# Reading an antibody interface with TnpV, variant by variant

The starting design is an antibody Fv that rests its heavy-chain loops against a helical surface of its target, the TnpV protein.

Target sequence: MEGIAGIQYREMNGVQIPVLEGVMSEEKMLASLNRYGRIAAQEMKRTDQAQYEMMLLSGKLMERLMKIQTEAEEYHEKLAESLLKTWTREDRTDPYNTLEMTNLRIQADMEAQKQVMEEIIHPRIG

Starting design: VH: QVQLVQSGAEVKKPGASVKVSCKAFGYNFTIFAIHWVRQAPGQGLEWVGWIRPRSGNTNYAQKFQGRVTMTRDTSISTAYMELSRLRSDDTAVYYCARDPIGYDKLDIWGQGTMVTVSS VL: DIQMTQSPSSVSASVGDRVTIACRASESIGNKLNWYQQRPGKAPQLLIYAANTLRSGVPSRFSGSGSGTDFTLTINSLQPEDFATYYCQQHYTENVTFGGGTKLEIK

The predicted pose of the binder on its target:
């Protein structure tokens, strides 16, 4: 059951301030985000802290971060999978050679993350 | 900024060869395929083939097998297409285009290189 | 090779009209179909990929639909800049093929 009229309170700097029902705390929000959601949040806060705080308190920050993180993770997974598949075929890697397969996976994930940062995260935040 | 910049127009005689270059800027050249597509005057798009710059592996349209060679130099982020034994119906604008893995789409195109084959 | 057939080969329309362009594959290609726009004298540009996903920055008046063998590109409320040639392209196989193109002309 929500508080009266959906209003609850928390302390900030020694003062009780109202928190609208359904608006997630920053700590709970960050815990629920994936790696790209957390990176995007950090960059938004660093770039414009006032805007970040305003969006956080209104609940709009979580909505924006969810869209960004979903797009970023989908791009990463698809790109990394495609790179790994392509490189395994081109290098003629033995699929039972665990060390070689692990090394290619690590490389594919590193390149995918680099592309996500350049093509999705930085353009959205910058 | 991501872009592909191609070499300048070429005029060739029948029987000669032409080599067109495509230099990539603003992204990691080695992890995306480069396609070559041509367009004869007043005609549609015709796929020539692709190269994967990391491995150098290629795949050519059957029509061009034996006449086309695609190569790359990863140290200067440049792909090449060489077409040999030219004939008048090879007259076309030749484009290079980037294929981001995962969606298999040609999202960035070069400006095109006009190759004219005439006697 | 998978053959891609576009129809019509040309269409005349006025600004504000709705235009539909068809593309048929010779065998099922799932959703592995892209649409390109080419303005006169310019390189082609990607409009739509995966049959119905608009590239970022493409106006919402463009839409794609279809799967399997039959695909359409629809332009709602034509604008002057939309008069161009449109190509479909399959990537279901490693041997890419394009449709023959549909030239959209101002009436």
């Amino acid at each position: 059951m929500e508080g009266i009229a959906g209003i609850q309170y928390r302390e900030m700097n020694g003062v009780q301030i109202p928190v609208l029902e359904g608006v997630m705390s920053e700590e709970k929000m960050l815990a629920s985000l994936n790696r790209y959601g957390r990176i995007a949040a950090q960059e938004m806060k660093r770039t414009d802290q006032a805007q970040y705080e305003m969006m956080l308190l209104s609940g709009k920050l979580m909505e924006r971060l969810m869209k960004i993180q979903t797009e970023a993770e989908e791009y990463h997974e698809k790109l990394a999978e495609s790179l790994l598949k392509t490189w395994t075929r081109e290098d003629r890697t033995d699929p039972y050679n665990t060390l070689e397969m692990t090394n290619l996976r690590i490389q594919a994930d590193m390149e995918a993350q680099k592309q996500v940062m350049e093509e999705i995260i930085h353009p959205r935040i910058g | 900024q991501v872009q592909l910049v191609q070499s300048g127009a070429e005029v060739k005689k029948p029987g000669a060869s032409v080599k067109v270059s495509c230099k990539a800027f603003g992204y990691n050249f080695t992890i995306f395929a480069i396609h070559w597509v041509r367009q004869a005057p007043g005609q549609g798009l015709e796929w020539v083939g692709w190269i994967r710059p990391r491995s150098g592996n290629t795949n050519y349209a059957q029509k061009f097998q034996g006449r086309v060679t695609m190569t790359r130099d990863t140290s200067i982020s440049t792909a090449y297409m060489e077409l040999s034994r030219l004939r008048s119906d090879d007259t076309a604008v030749y484009y290079c285009a980037r294929d981001p893995i995962g969606y298999d789409k040609l999202d960035i195109w070069g400006q095109g290189t006009m190759v004219t084959v005439s006697s | 090779d998978i053959q891609m057939t576009q129809s019509p080969s040309s269409v005349s329309a006025s600004v504000g009209d709705r235009v539909t362009i068809a593309c048929r594959a010779s065998e099922s290609i799932g959703n592995k179909l892209n649409w390109y726009q080419q303005r006169p004298g310019k390189a082609p540009q990607l409009l739509i990929y995966a049959a119905n996903t608009l590239r970022s920055g493409v106006p919402s008046r463009f839409s794609g639909s279809g799967s399997g063998t039959d695909f359409t590109l629809t332009i709602n409320s034509l604008q002057p800049e939309d008069f161009a040639t449109y190509y479909c392209q399959q990537h279901y196989t490693e041997n890419v093929t394009f449709g023959g193109g549909t030239k959209l002309e101002i009436k």

Nothing here has been made or tested in a lab: all structures and binding effects are computed. Residues are numbered sequentially along each chain.

In CDR-H1, heavy Asn28, Ile31 and Phe32 meet the patch around target Glu111 and Gln115. In CDR-H2, heavy Arg52 and Arg54 form salt bridges with target Glu90 and Asp91. CDR-H3 lies along target Tyr75, Lys78 and Ser82, while its Arg98 pairs with target Glu119. Each variant is built from, and compared with, the best design so far: the incumbent.

## 1. Does heavy G102A make the binder stick better?

Yes, predicted binding improves. The glycine in CDR-H3 offers a backbone hydrogen bond to target Lys78, whereas alanine packs against Lys78 and Leu79. Its methyl group probably helps by covering nonpolar surface. This variant becomes the incumbent.

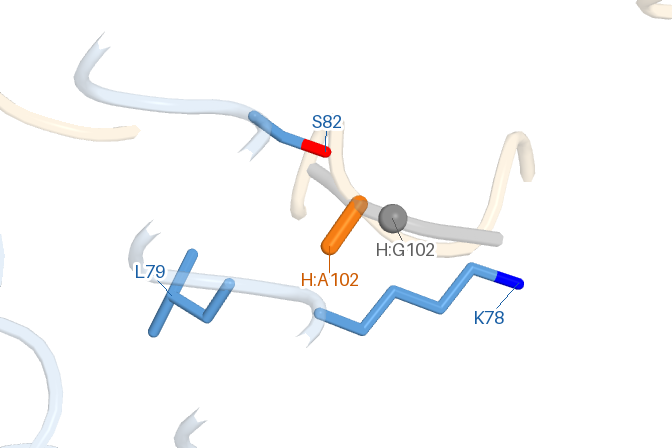
Heavy G102A, with the old side chain gray, the new one orange, and target Lys78, Leu79 and Ser82 blue. In every panel, a dashed line is a polar contact in that particular model; the text goes by what most predictions agree on, which may be fewer bonds.

## 2. How does heavy A102F affect recognition of the target?

Modelled recognition looks essentially the same. The ring keeps alanine's contacts and reaches target Tyr75, but heavy Tyr103 loses Tyr75 and heavy Ile101 loses target Thr86. The gain and losses may cancel, and alanine stays.

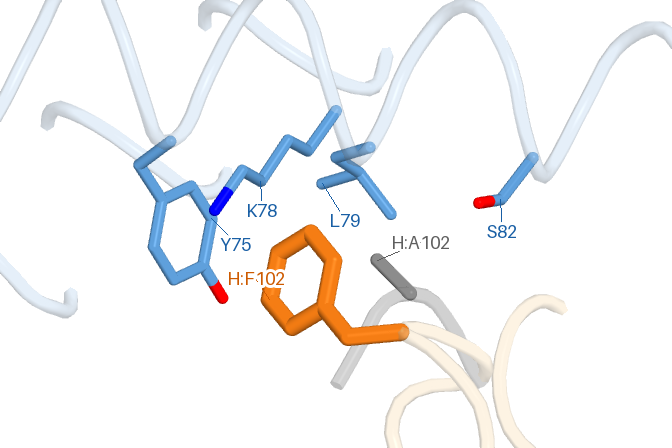
Heavy A102F beside target Tyr75, Lys78, Leu79 and Ser82.

## 3. Would heavy R98I hurt the binder's grip?

Yes, it is predicted to weaken binding sharply. Isoleucine cannot replace arginine's salt bridge to target Glu119, which suggests that this charge pair is an anchor. The variant cannot be placed reliably on the target, so its new contacts are unknown.

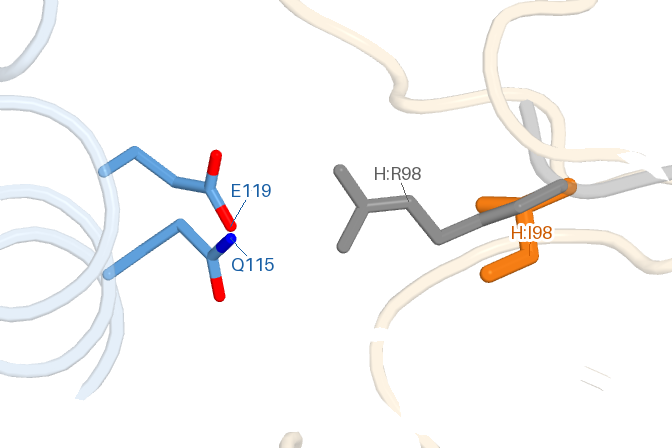
Heavy R98I with target Gln115 and Glu119.

## 4. Does heavy N57K tighten binding?

No, computed binding gets worse. The asparagine in CDR-H2 only grazes target Glu90, and lysine finds no lasting contact despite its complementary charge. These contacts do not explain the decline.

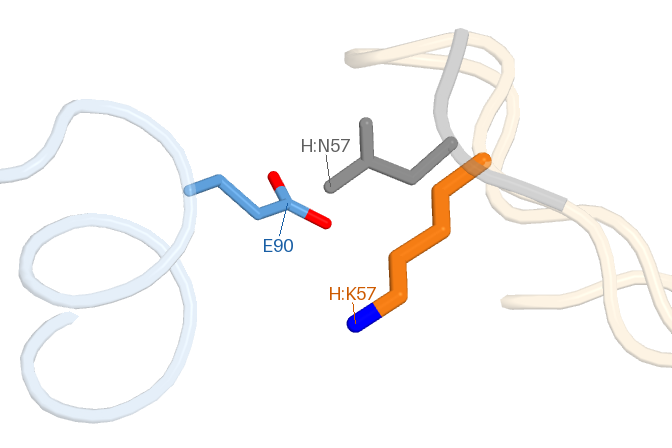
Heavy N57K with target Glu90.

## 5. What does heavy R54I/I101Q do to recognition?

Predicted recognition suffers badly. In the incumbent, heavy Arg54 lies against target Trp87 and forms salt bridges with Glu90 and Asp91, while heavy Ile101 touches target Ser82, Leu83 and Thr86. The variant has no dependable binding geometry. Losing the positive charge is a plausible cause, but the two substitutions cannot be separated.

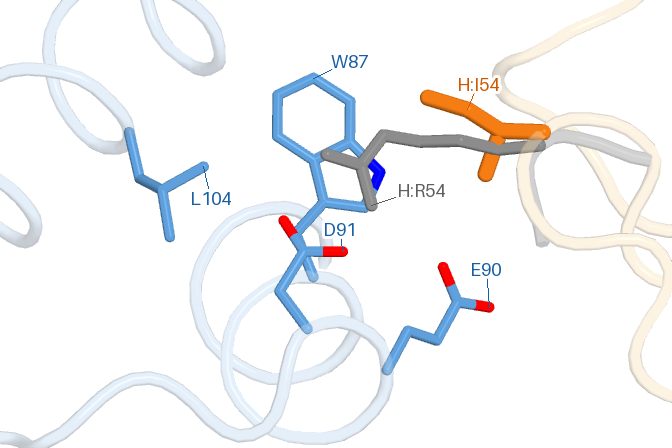
Heavy R54I, with the variant laid onto the earlier design's pose, beside target Trp87, Glu90, Asp91 and Leu104.

## 6. Would heavy F32S loosen the binder's hold?

Yes, binding is expected to be much weaker. Phenylalanine rests against target Leu79, while the small, polar serine makes no stable contact. Heavy Ile31 picks up target Leu83, apparently too little to offset the missing hydrophobic bulk.

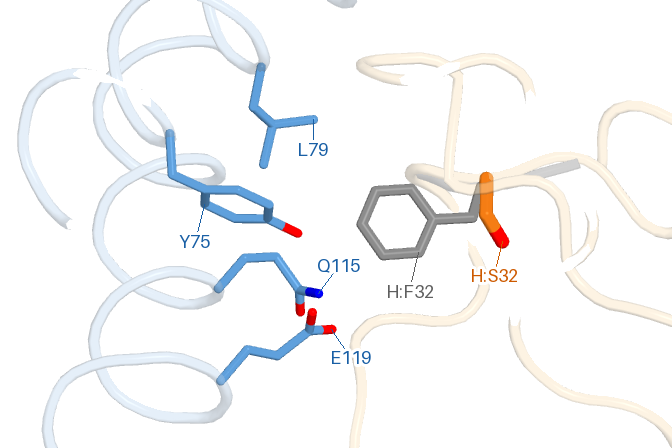
Heavy F32S with target Tyr75, Leu79, Gln115 and Glu119.

## 7. Does heavy N28K/light E94Q help the binder stick?

No, it makes predicted binding far worse. Heavy Lys28 trades a hydrogen bond to target Glu111 for packing and a salt bridge, but sits near the positive target Lys114. Light Gln94 gives up glutamate's salt bridge to target Arg89, and heavy Phe32 loses target Leu79. Repulsion, the lost bridge or both could be responsible.

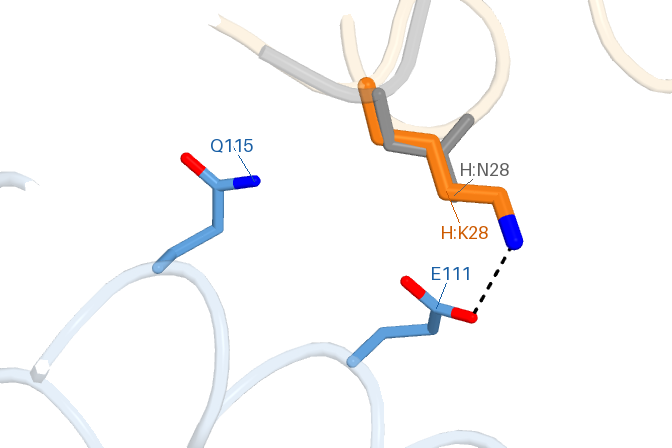
Heavy N28K beside target Glu111 and Gln115.

## 8. How does recognition respond to heavy I31V?

Modelled recognition suffers. Isoleucine touches target Glu111 and Gln115, and the shorter valine touches Leu83 and Glu111. Heavy Arg52 takes over the bridge to target Glu90 from heavy Arg54, while heavy Phe32 and Ile101 lose target Leu79 and Ser82, respectively. Removing one carbon seems to loosen the wider packing.

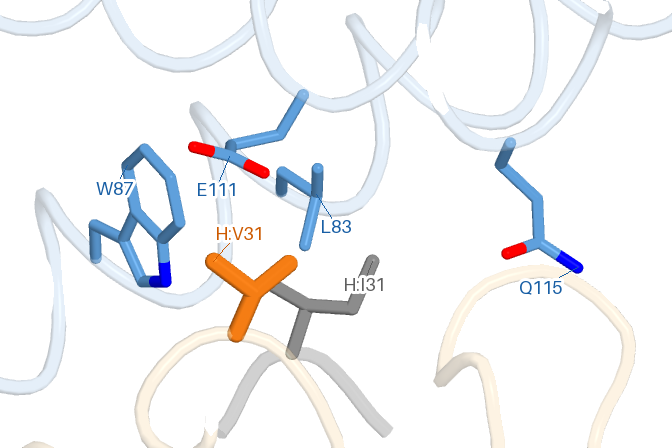
Heavy I31V among target Leu83, Trp87, Glu111 and Gln115.

## 9. Would heavy F32L weaken the grip?

No, predicted binding holds steady. Where phenylalanine packs against target Leu79, leucine only brushes Tyr75, Leu79 and Gln115. Heavy Ile101 also shifts from target Ser82 and Thr86 to Tyr75 and Lys78. Given serine's result, nonpolar bulk may matter more than the ring itself. The incumbent keeps phenylalanine.

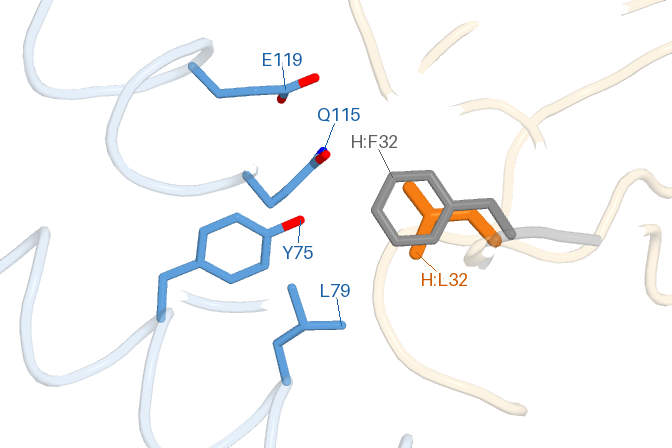
Heavy F32L with target Tyr75, Leu79, Gln115 and Glu119.

## 10. Does heavy I101P strengthen binding?

Yes, computed binding improves. Isoleucine contacts target Ser82, Leu83 and Thr86, whereas proline settles against the hydrophobic pair Leu79 and Leu83. Heavy Tyr27 reaches target Glu119, and heavy Asn28 gains backbone-mediated hydrogen bonds with target Glu111 and Gln115, although other contacts to target Leu79 and Glu90 lapse.

Proline's compact ring may both suit the leucines and stiffen the loop. It joins heavy Ala102 in the new incumbent.

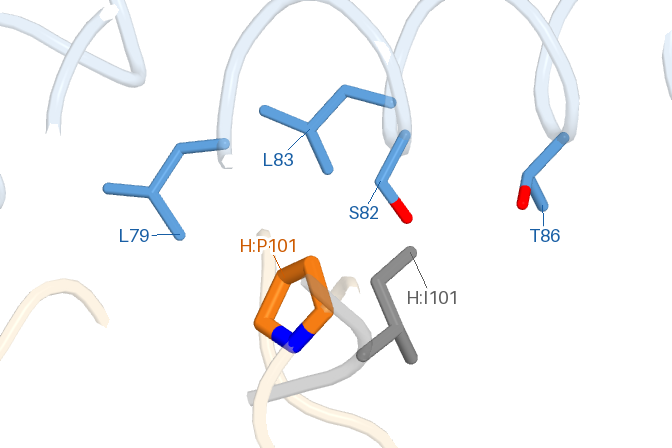
Heavy I101P beside target Leu79, Ser82, Leu83 and Thr86.

## 11. What is the effect of heavy S55N/P101M on recognition?

Predicted recognition drops steeply. Heavy Asn55 preserves serine's hydrogen bond to target Glu90. Heavy Met101 leaves the target leucines for Thr86 and a backbone hydrogen bond to Ser82, and the CDR-H1 contacts that came with proline disappear. That points toward methionine, though neither substitution is tried alone.

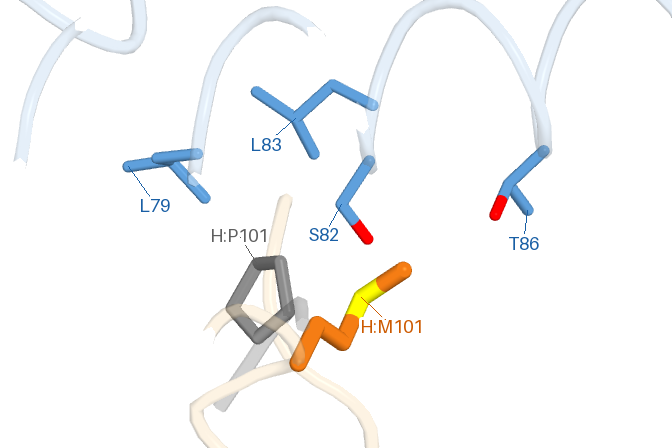
Heavy P101M beside target Leu79, Ser82, Leu83 and Thr86.

## 12. Would heavy F32Y cost the binder some grip?

Yes, it is expected to weaken binding. Tyrosine replaces packing against target Gln115 with a hydrogen bond, while heavy Val2 and Tyr27 lose target Glu119 and heavy Asn28 loses its bond to the target Glu111 backbone. Accommodating the hydroxyl may cost more than its new bond returns.

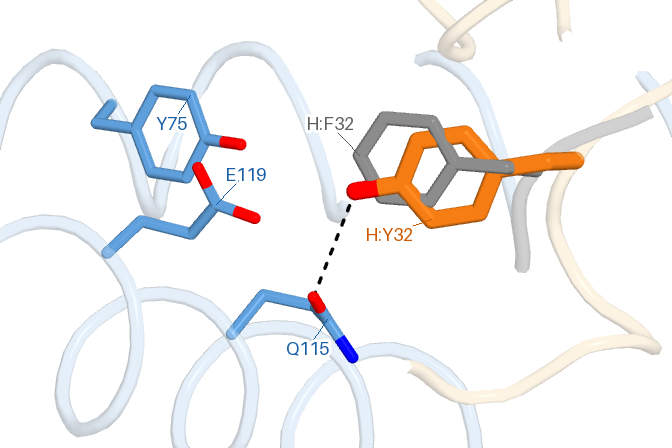
Heavy F32Y with target Tyr75, Gln115 and Glu119.

## 13. Does heavy S55T make the binder hold on better?

No, modelled binding worsens. Serine hydrogen-bonds to target Glu90, which threonine hardly touches. Heavy Asn57 also loses its packing there, although heavy Arg54 regains a salt bridge. The extra methyl group probably hinders placement of the hydroxyl.

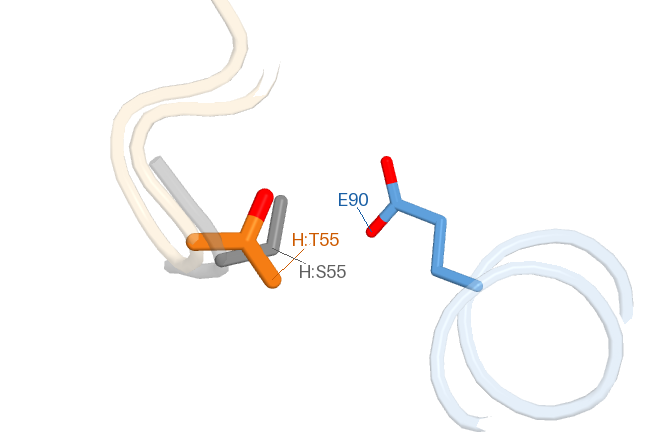
Heavy S55T beside target Glu90.

## 14. How does heavy I31A change recognition?

Computed recognition is far poorer. Isoleucine spans target Leu83, Glu111 and Gln115, but alanine reaches only Glu111, and heavy Tyr27 and Asn28 lose contacts too. Together with valine's result, this suggests that isoleucine's full size helps seat CDR-H1.

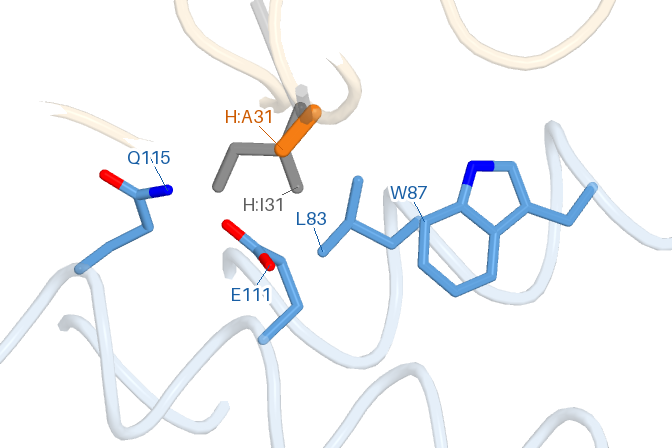
Heavy I31A among target Leu83, Trp87, Glu111 and Gln115.

## 15. Would heavy P100N/light R55Q hurt the grip?

No, it is predicted to improve it. Heavy Pro100 has no persistent target contact, whereas asparagine packs against target Tyr75 and hydrogen-bonds to it. Heavy Pro101 gains target Ser82 and heavy Phe32 regains target Leu79, while heavy Tyr27 and Asn28 give up some contacts.

Light position 55 has no steady partner on the target before or after. Asparagine is thus the likelier contributor, but the pairing leaves that unproven. Both substitutions enter the incumbent.

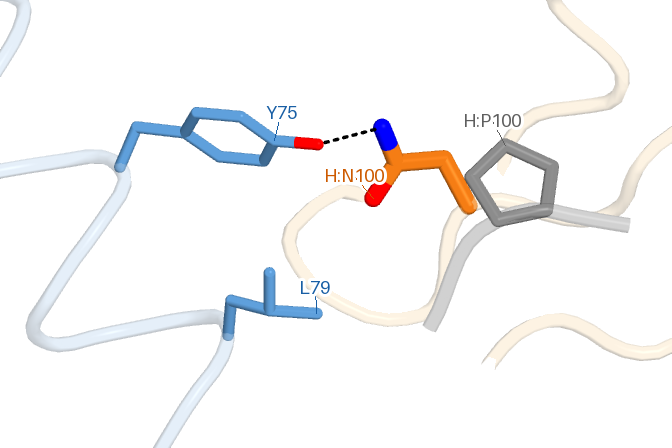
Heavy P100N beside target Tyr75 and Leu79.

## What TnpV wants from a binder

The best design overall carries heavy P100N/I101P/G102A and light R55Q, and its predicted binding is far better than the start's.

Final design: VH: QVQLVQSGAEVKKPGASVKVSCKAFGYNFTIFAIHWVRQAPGQGLEWVGWIRPRSGNTNYAQKFQGRVTMTRDTSISTAYMELSRLRSDDTAVYYCARDNPAYDKLDIWGQGTMVTVSS VL: DIQMTQSPSSVSASVGDRVTIACRASESIGNKLNWYQQRPGKAPQLLIYAANTLQSGVPSRFSGSGSGTDFTLTINSLQPEDFATYYCQQHYTENVTFGGGTKLEIK

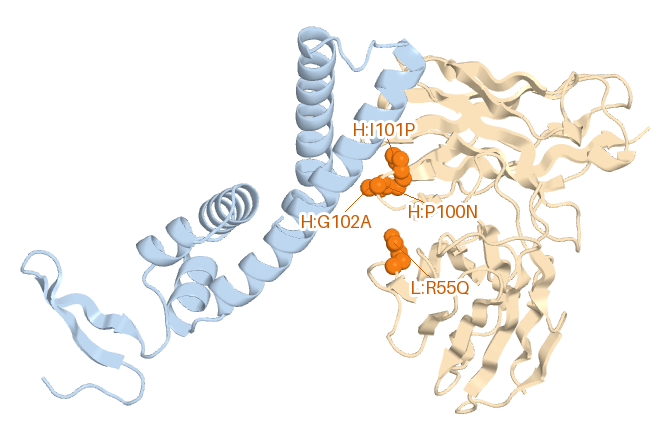
The final complex, with the target pale blue, the binder pale orange, and side chains that differ from the start as orange spheres.

The predictions favor compact CDR-H3 residues against the target helix from Tyr75 to Leu83: proline at heavy 101, alanine at heavy 102, where a ring adds no benefit, and probably asparagine at heavy 100. In CDR-H1 they favor hydrophobic bulk, with isoleucine at heavy 31 and phenylalanine or leucine at heavy 32, alongside hydrogen bonds from heavy Asn28.

For the target's acidic residues, they favor well-placed partners: heavy Arg98 for Glu119, heavy Arg52 and Ser55 for Glu90, and heavy Arg54 for Asp91. They argue against removing heavy Arg98, shrinking heavy Ile31, making heavy 32 polar or putting threonine at heavy 55. Extra positive charge is no shortcut either, since lysine at heavy 57 lowers predicted binding even with a target glutamate nearby.